# Nanobody variants against glutaredoxin

Target, glutaredoxin from Enterobacteriaceae: MSINSDGKPLLTGKRSPAIEEWLRKVNGYANKLLLPRFAKSAFDEFSTPAARKYFVDKKEASAGNFADLLAHSDGLIKNISDDLRALDKLIVKPNAVNGELSEDDIQLFPLLRNLTLVAGINWPSRVADYRDNMAKQTQINLLSSMAI

Starting nanobody (numbered sequentially, not by an antibody scheme): EVQLVESGGRLVRTGGSLRLSCAASGYTSNTYIMGWFRQAPGKEREVVAAIFGGNILTWYADSVKGRFTISRDNAKNTVYLQMNSLKPEDTAVYYCARGGFFGQYSYDEDEYDYWGQGTQVTVSS

Predicted starting complex, target first:
């Protein structure tokens, strides 16, 4: 066993088909909530109107008109709130979705962090605990202060 | 005005080890995914490893699992790639890149906004 910089992976947990299916489902629509909100955010990447326009032009080509997506978010916010209730039942530990840290956490936590940019989501308690625990563990700030 | 400068690439023998560094200037933080990519002659650029947050959320391409380790030192604004058990197939220009906001999709090259100029790694038989 090695615990040094020799290239040994630190993730020992197995992936879960249920988590993978959950991610596939949510990734089918999450960008419609996230991309318009990214475009309106205070991220350094959008410090100029030109940088913001480039992002909008590039992403609207695949995701649709951002103003329309923002105006019609309520249905998707309900959908993600329902899907978070399903996720709530799948979480094994607040610091590792499948009990041991795995590739599922690498995909899940960034998505949950990004979703904190979306105002109006109803966060179930186990999902919120996982989100907050992972933010603390990874030293990554959530985006709640910019939520819209 | 984020700039990424890779260093450490050189000629090494099969079975050898090498550590690449990516020094970041301008604004960086552990809130952005950082990745190492490589491009061998005549091939598409491919993701090798990625890191999100501290040193906990790391990902590796299957071809390098168990041999390469990505890490970061936030105090020095530096990301590392430790490469062990090097093979001739690892010969490539290695690039450091910073991803945007949406870390889950950051394995895709198109989601990285800032790139270094690359450092050549050559593994001789």
């Amino acid at each position: 066993m090695s615990i040094n910089s020799d290239g040994k992976p630190l993730l020992t947990g197995k992936r879960s088909p249920a988590i993978e299916e959950w991610l596939r489902k949510v990734n089918g629509y999450a960008n419609k909530l996230l991309l318009p909100r990214f475009a309106k955010s205070a991220f350094d990447e959008f410090s100029t109107p030109a940088a913001r326009k480039y992002f909008v032009d590039k992403k609207e080509a695949s995701a649709g008109n951002f103003a329309d997506l923002l105006a019609h978010s309520d249905g998707l916010i309900k959908n993600i709130s329902d899907d978070l209730r399903a996720l709530d039942k799948l979480i094994v530990k607040p610091n590792a979705v499948n009990g041991e840290l795995s590739e599922d956490d690498i995909q899940l936590f960034p998505l949950l962090r990004n979703l904190t940019l979306v105002a109006g989501i109803n966060w179930p308690s186990r999902v919120a605990d996982y989100r907050d625990n992972m933010a603390k563990q990874t030293q990554i700030n959530l985006l709640s202060s910019m939520a819209i | 005005e984020v700039q990424l400068v890779e260093s450490g690439g050189r000629l090494v023998r099969t079975g050898g080890s090498l550590r690449l560094s990516c020094a970041a200037s301008g604004y960086t933080s552990n809130t952005y995914i950082m990745g190492w990519f490589r491009q061998a002659p005549g091939k598409e650029r491919e993701v090798v490893a990625a890191i999100f947050g501290g040193n906990i959320l790391t990902w590796y391409a299957d071809s390098v699992k168990g041999r390469f380790t990505i890490s970061r030192d936030n105090a020095k604004n530096t990301v590392y790639l430790q490469m062990n058990s090097l093979k001739p197939e690892d010969t490539a220009v290695y690039y450091c890149a910073r991803g945007g906001f949406f870390g889950q999709y950051s394995y895709d090259e198109d989601e990285y906004d800032y790139w270094g100029q690359g450092t050549q790694v050559t593994v001789s038989s």

All structures and binding outcomes described here were predicted by computation, not measured.

## CDR1 and CDR3

The first variant combined two binder mutations, Asn30 to Ser in CDR1 and Phe101 to Met in CDR3. Asn30 had hydrogen-bonded to the backbone of target Gln139, and Phe101 had packed against target Phe38, Phe43, Glu45 and Phe46. The pair was predicted to be neutral, so the starting design remained the template, the best design so far and the basis for the next variant. Ser30 only grazed target Ile140, while Met101 kept all the packing partners except Phe43, suggesting that a flexible hydrophobic chain could stand in for the ring.

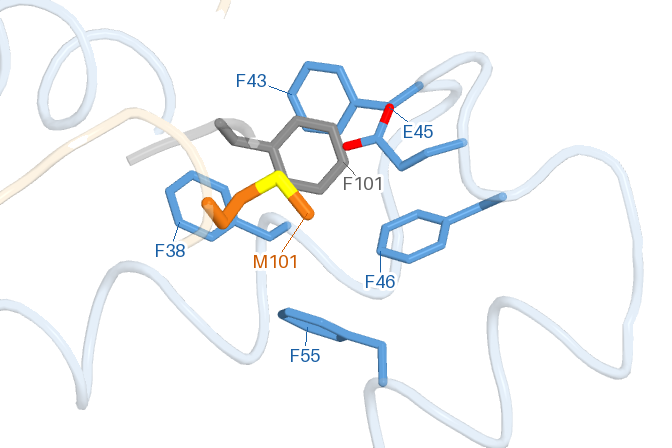
Binder Phe101 to Met, with the old side chain in gray, the new one in orange, and target Phe38, Phe43, Glu45 and Phe46 in blue. Throughout, dashed lines are the polar contacts of just the one model drawn; some don't hold up in repeat predictions, and the text doesn't count them.

Binder Thr31, which rested against target Ile140, was mutated to Val. The predicted effect was neutral, and the template was unchanged. In a shifted pose, the similarly sized Val31 touched target Arg113 as well as Ile140, so the threonine hydroxyl appeared dispensable.

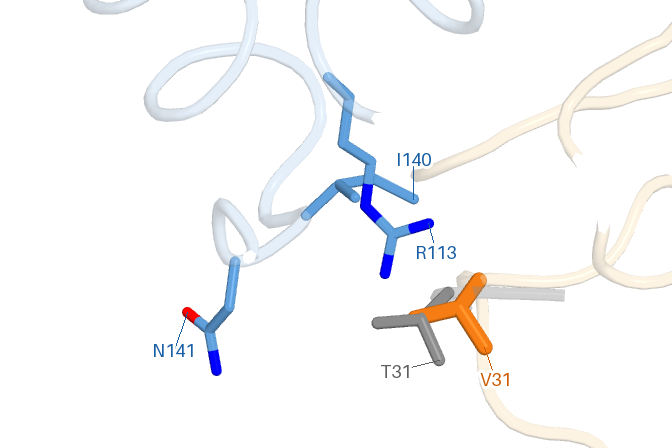
Binder Thr31 to Val, with target Arg113, Ile140 and Asn141.

Binder Phe101, set against target Glu45 and the aromatic cluster of Phe38, Phe43 and Phe46, was next changed to Ala. This mutation was predicted to be beneficial and entered the template. The binder shifted, leaving Ala101 against Phe43 with its backbone hydrogen-bonded to target Glu45 and Arg113, and binder Tyr32 gained a hydrogen bond to target Asp44. The small side chain probably let the loop backbone approach polar partners that Phe and Met had kept out of reach.

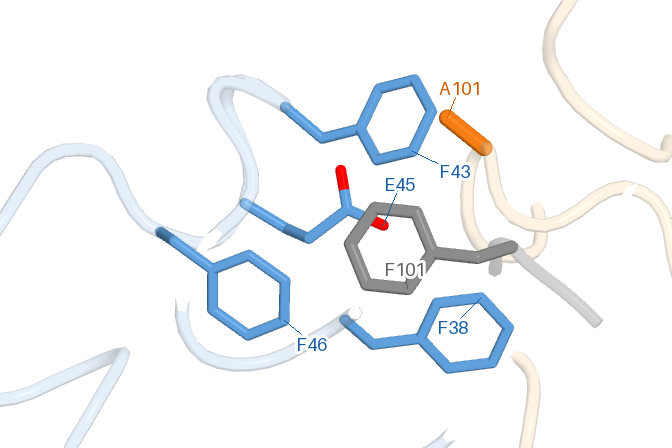
Binder Phe101 to Ala, with target Phe38, Phe43, Glu45 and Phe46.

In this template, CDR3 residue Tyr105 lay against target Ile106. Mutating it to Phe was predicted to be beneficial, and the change was carried forward. Phe105 packed against target Gln107, while binder Phe52 reached target Ile106 and binder Leu57 reached target Asp105 and Met134. Removing the hydroxyl may have favored closer nonpolar packing, outweighing the loss of hydrogen bonds from binder Asn30 and Tyr32.

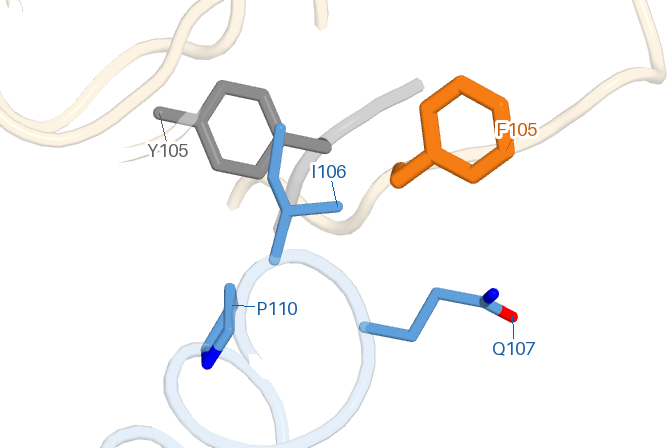
Binder Tyr105 to Phe, with target Ile106, Gln107 and Pro110.

## CDR2 and CDR3

Gly53 to Lys in CDR2 was paired with Tyr107 to Trp in CDR3. Gly53 had lightly touched target Thr138 and Ile140, and Tyr107 had just reached target Arg15. The variant was predicted to be strongly deleterious and was discarded. Lys53 made only marginal contacts, Trp107 met target Gln107, and the pose moved, separating binder Phe52, Leu57 and Gln104 from target Phe109, Asp105 and Pro110, respectively. Added bulk may have displaced the loops, although neither mutation could be blamed individually.

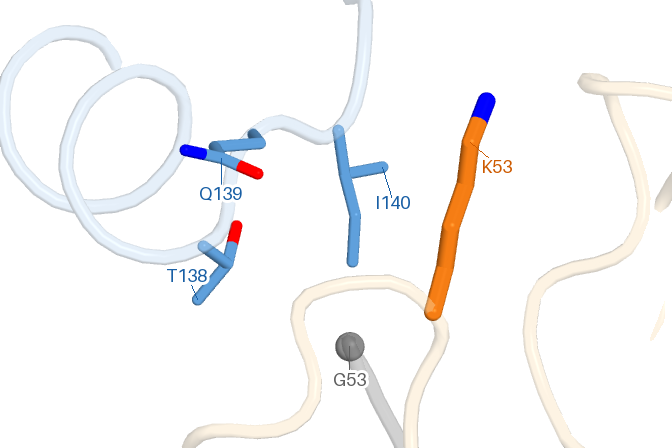
Binder Gly53 to Lys, with target Thr138, Gln139 and Ile140.

CDR2 residue Thr58, in glancing contact with target Leu11, Glu103 and Ile106, was replaced by Met. The prediction was neutral, and Thr58 was kept. Met58 extended to target Pro9, a contact that was perhaps too peripheral to matter.

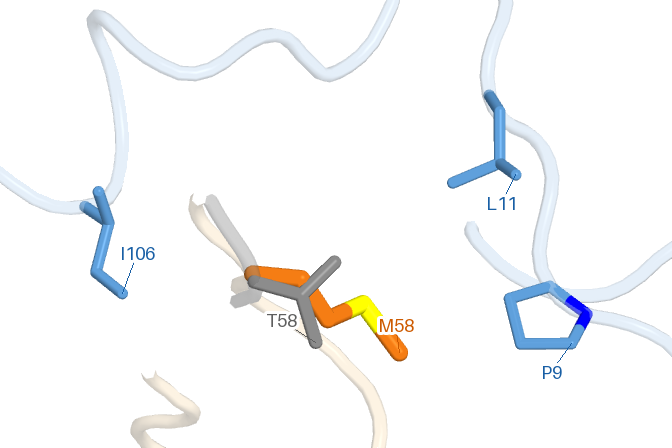
Binder Thr58 to Met, with target Pro9, Leu11 and Ile106.

Binder Asp113 to Arg reversed the charge of a CDR3 residue with no persistent target contact. It was predicted to be neutral and was not adopted. The arginine also found no stable partner, which probably explained the indifference to charge.

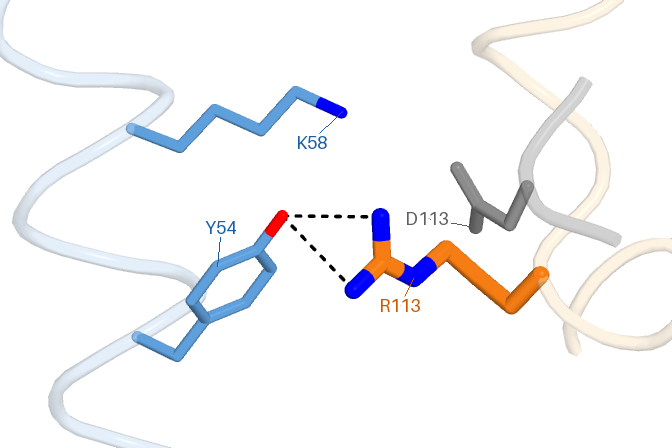
Binder Asp113 to Arg, with target Tyr54 and Lys58.

Binder Phe102, which packed against target Phe38, Phe43 and Phe46 and hydrogen-bonded through its backbone to target Asn114, was mutated to Tyr. With a neutral predicted outcome, the template stood. Tyr102 kept these contacts apart from Phe46, while binder Gln104 lost its packing against target Pro110 and Leu111. The preserved ring and backbone bond apparently sufficed.

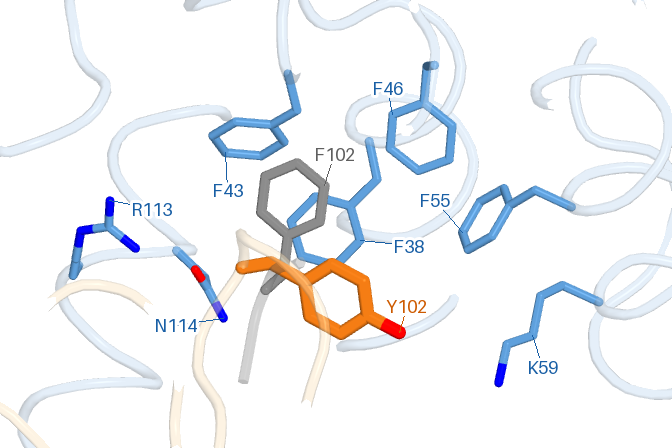
Binder Phe102 to Tyr, with target Phe38, Phe43, Phe46 and Asn114.

Binder Phe105 to Gly removed the ring that lay against target Gln107. A strongly deleterious effect was predicted, and Phe105 was retained. Gly105 made no lasting contact, and in the altered pose binder Phe52 left target Ile106 and Phe109, while binder Leu57 left target Met134. The ring may have helped to position CDR2 on this hydrophobic surface, and glycine may also have made CDR3 too flexible.

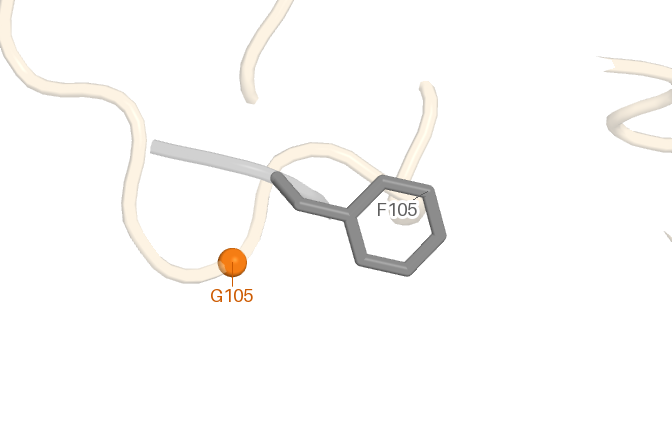
Binder Phe105 to Gly, with the old binder superimposed on the new pose and no target residue near enough to be drawn.

The binder mutations Gly53 to Arg and Gly103 to Glu were made together. Gly53 had skimmed target Thr138 and Ile140, and Gly103 had skimmed target Pro110. The combination was predicted to be deleterious and was set aside. Arg53 gained no firm contact, and the new glutamate packed against target Arg113. The pose shifted, and the salt bridge between binder framework residue Lys65 and target Glu103 was lost. One or both glycine sites probably lacked room for a long, charged side chain.

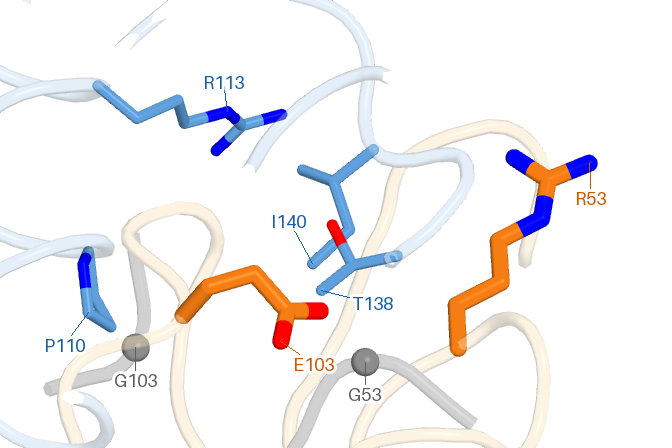
Binder Gly53 to Arg and Gly103 to Glu, with target Pro110, Arg113, Thr138 and Ile140.

Within CDR2, Ile56 to Val was combined with Thr58 to Lys. Ile56 had packed against target Gln137 and Thr138, whereas Thr58 had only brushed target Leu11, Glu103 and Ile106. Together they were predicted to be neutral, and neither was kept. Val56 still contacted Thr138, and the lysine lay loosely near target Asn4, Leu11 and Ile106. Both positions seemed to tolerate some variation.

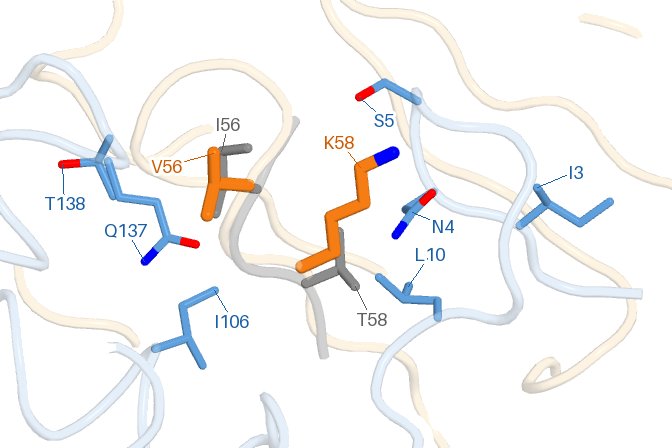
Binder Ile56 to Val and Thr58 to Lys, with target Asn4, Ile106, Gln137 and Thr138.

## The center of CDR3

Binder Phe102 to Arg was introduced with Ser106 to Trp. Phe102 had occupied the target's aromatic cluster, and Ser106 had no consistent contact. This variant was predicted to be beneficial and became the template. Arg102 hydrogen-bonded to target Asn31, packed against target Leu35 and Phe38, and kept the backbone bond to target Asn114, despite approaching the like charge of target Lys59. Trp106 only grazed target Ile106.

The pose also shifted, adding a salt bridge from binder Arg98 to target Asp44 and hydrogen bonds from binder Asn30 and Gly54 to target Gln139 and Thr138, respectively. These polar contacts may have outweighed the packing lost by binder Phe52 and Trp59, but the gain could not be assigned to either mutation alone.

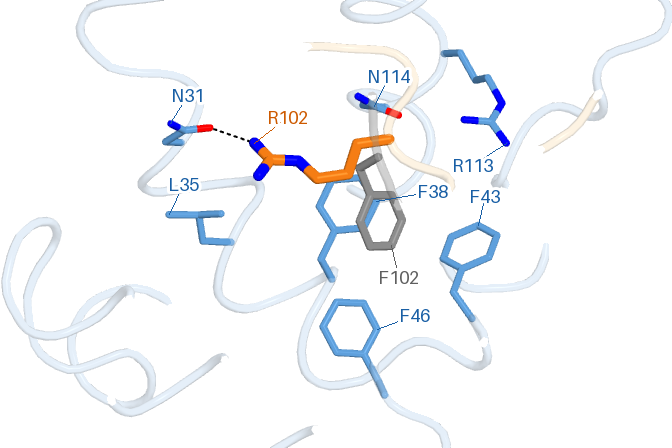
Binder Phe102 to Arg, with target Asn31, Leu35, Phe38 and Asn114.

Binder Gln104, which packed against target Pro110 and Leu111 and hydrogen-bonded to target Asn114, was changed to Tyr. The mutation was predicted to be deleterious, so Gln104 stayed. Tyr104 touched target Leu34, Pro110 and Asn114 without making the hydrogen bond, and binder Arg102 lost its bond to target Asn31. A slender amide probably suited this partly polar site better than a rigid ring.

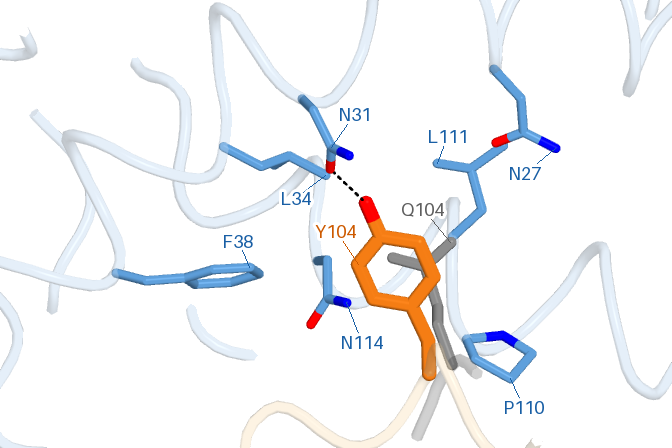
Binder Gln104 to Tyr, with target Leu34, Pro110, Leu111 and Asn114.

Binder Gly103, in slight contact with target Pro110, was then mutated to Tyr. The predicted effect was deleterious, and the template was unchanged. Tyr103 formed a backbone hydrogen bond to target Asn114, but its ring found no packing partner. Its neighbors Arg102 and Gln104 lost their interactions with target Asn31 and Leu111, respectively. Together with the earlier Glu variant, this suggested that the loop depended on the small size or backbone freedom of glycine.

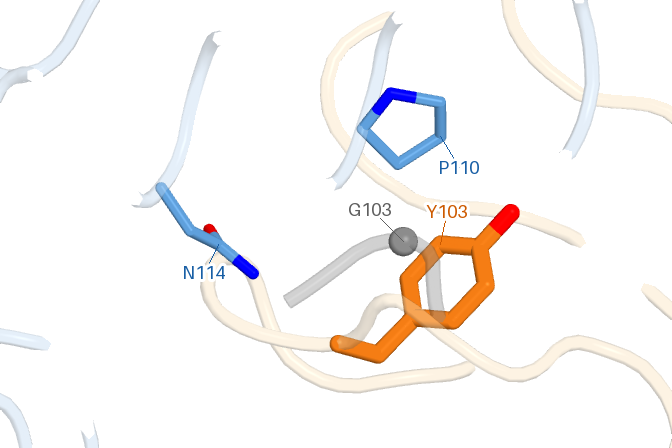
Binder Gly103 to Tyr, with target Pro110 and Asn114.

Binder Arg102 to Val replaced the side chain that reached target Asn31, Leu35 and Phe38. The change was predicted to be neutral and was not retained. In a shifted pose, Val102 packed against target Phe38, Phe43 and Phe46, with backbone hydrogen bonds to target Glu45 and Asn114. These contacts may have offset the loss of the Asn31 bond and of a salt bridge between binder Glu111 and target Lys59.

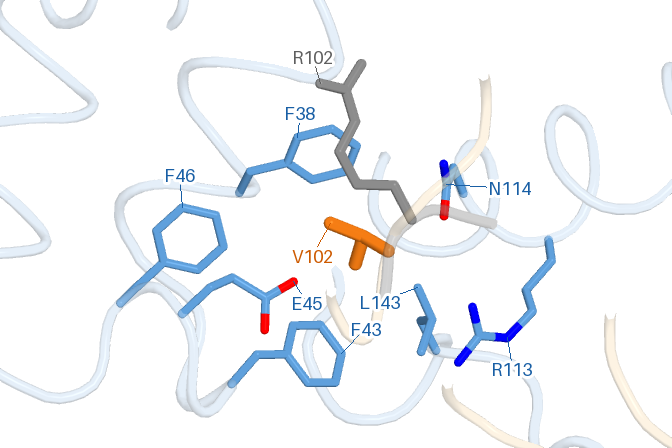
Binder Arg102 to Val, with target Phe38, Phe43, Glu45, Phe46 and Asn114.

The same arginine, bonded to target Asn31 and close to target Lys59, was also changed to Met. Again the prediction was neutral, leaving Arg102 in place. Met102 lay against target Leu34, Phe38, Asn114 and Leu117 and kept the backbone bond to Asn114. A positive charge thus seemed unnecessary at this position, where hydrophobic packing served about as well.

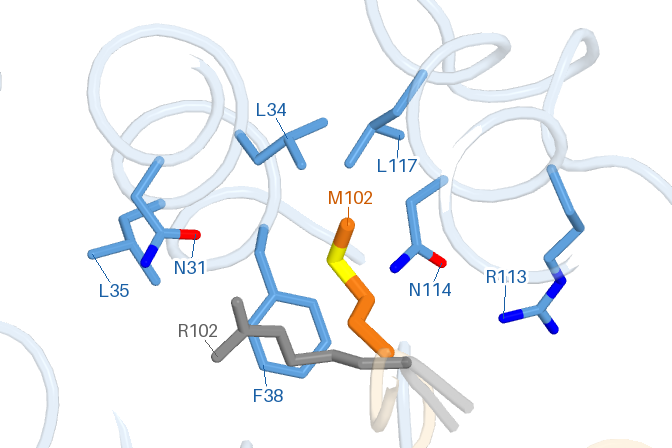
Binder Arg102 to Met, with target Leu34, Phe38, Asn114 and Leu117.

## Contacts around target Phe43 and Ile140

Binder Thr31, which now rested against target Phe43, was mutated to Trp. This was predicted to be neutral, and the template kept Thr31. Trp31 made only faint contact with target Ile140, while the binder moved and its Arg102 picked up target Phe43. As with Val, the result suggested that the side chain at position 31 contributed little.

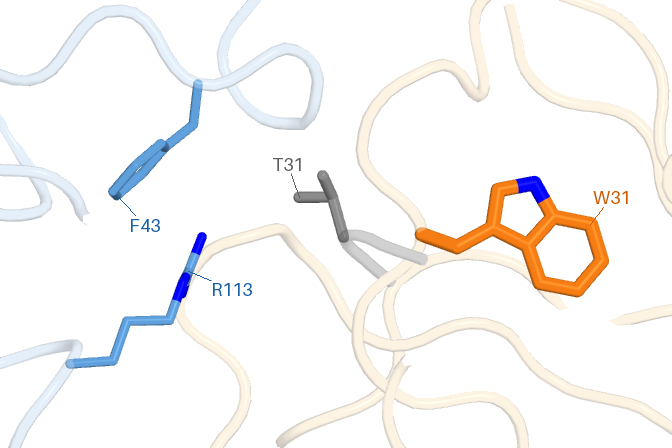
Binder Thr31 to Trp, with target Phe43 and Arg113.

Binder Phe52 to Trp was combined with Arg102 to Ala. Phe52 had packed against target Pro110 and Ile140, and Arg102 had engaged target Asn31, Leu35 and Phe38. The pair was predicted to be deleterious and was not carried forward. Trp52 added contacts with target Phe109 and Arg113, and Ala102 touched target Phe38 and Phe43 while keeping its backbone bond to Asn114. However, binder Gly54 lost its backbone bond to target Thr138, and binder Glu111 lost its salt bridge to target Lys59. The larger ring may have displaced CDR2, or alanine may have been too small, and this variant could not separate the two.

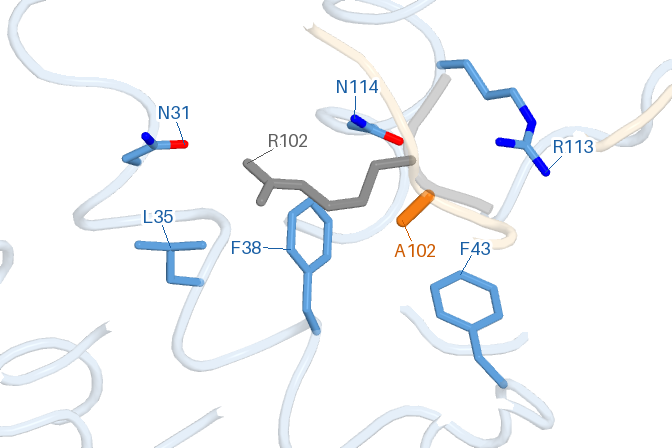
Binder Arg102 to Ala, with target Asn31, Leu35, Phe38, Phe43 and Asn114.

## The whole interface

The best design carried Phe101 to Ala, Phe102 to Arg, Tyr105 to Phe and Ser106 to Trp, all in CDR3. Together these were predicted to be strongly beneficial relative to the start, with moderate confidence in the modelled interface.

Best design: EVQLVESGGRLVRTGGSLRLSCAASGYTSNTYIMGWFRQAPGKEREVVAAIFGGNILTWYADSVKGRFTISRDNAKNTVYLQMNSLKPEDTAVYYCARGGARGQFWYDEDEYDYWGQGTQVTVSS

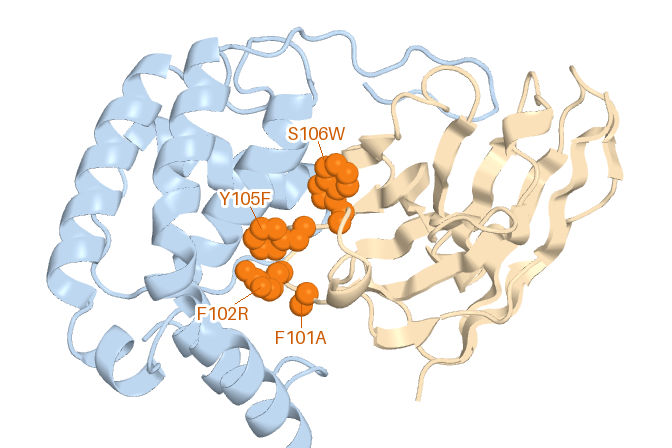
The final complex, with the target in pale blue, the binder in pale orange and the side chains that differ from the start as orange spheres.

The predictions favored a CDR3 that brought its backbone close to the target. This meant a small residue at binder position 101, bonding to target Glu45 and Arg113, followed by a side chain at 102 able to cover target Phe38, where Arg, Val and Met fared alike. Glycine was preferred at 103, and Gln at 104 for its hydrogen bond to target Asn114. Phe was the best residue tried at 105, although it was not among the main contacts in the final pose.

Around this core, binder Phe52, Ile56, Leu57 and Trp59 supplied hydrophobic packing, and the Gly54 backbone bonded to target Thr138. Binder Lys65, Arg98 and Glu111 formed salt bridges with target Glu103, Asp44 and Lys59, respectively, although none was tested by mutation. Binder positions 31, 58 and 113 were tolerant but offered no predicted gain. The predictions disfavored Tyr at 103 or 104 and, most strongly among single mutations, Gly at 105. Bulkier residues at 52, 53 and 107 were also suspect, though only on the evidence of paired mutations.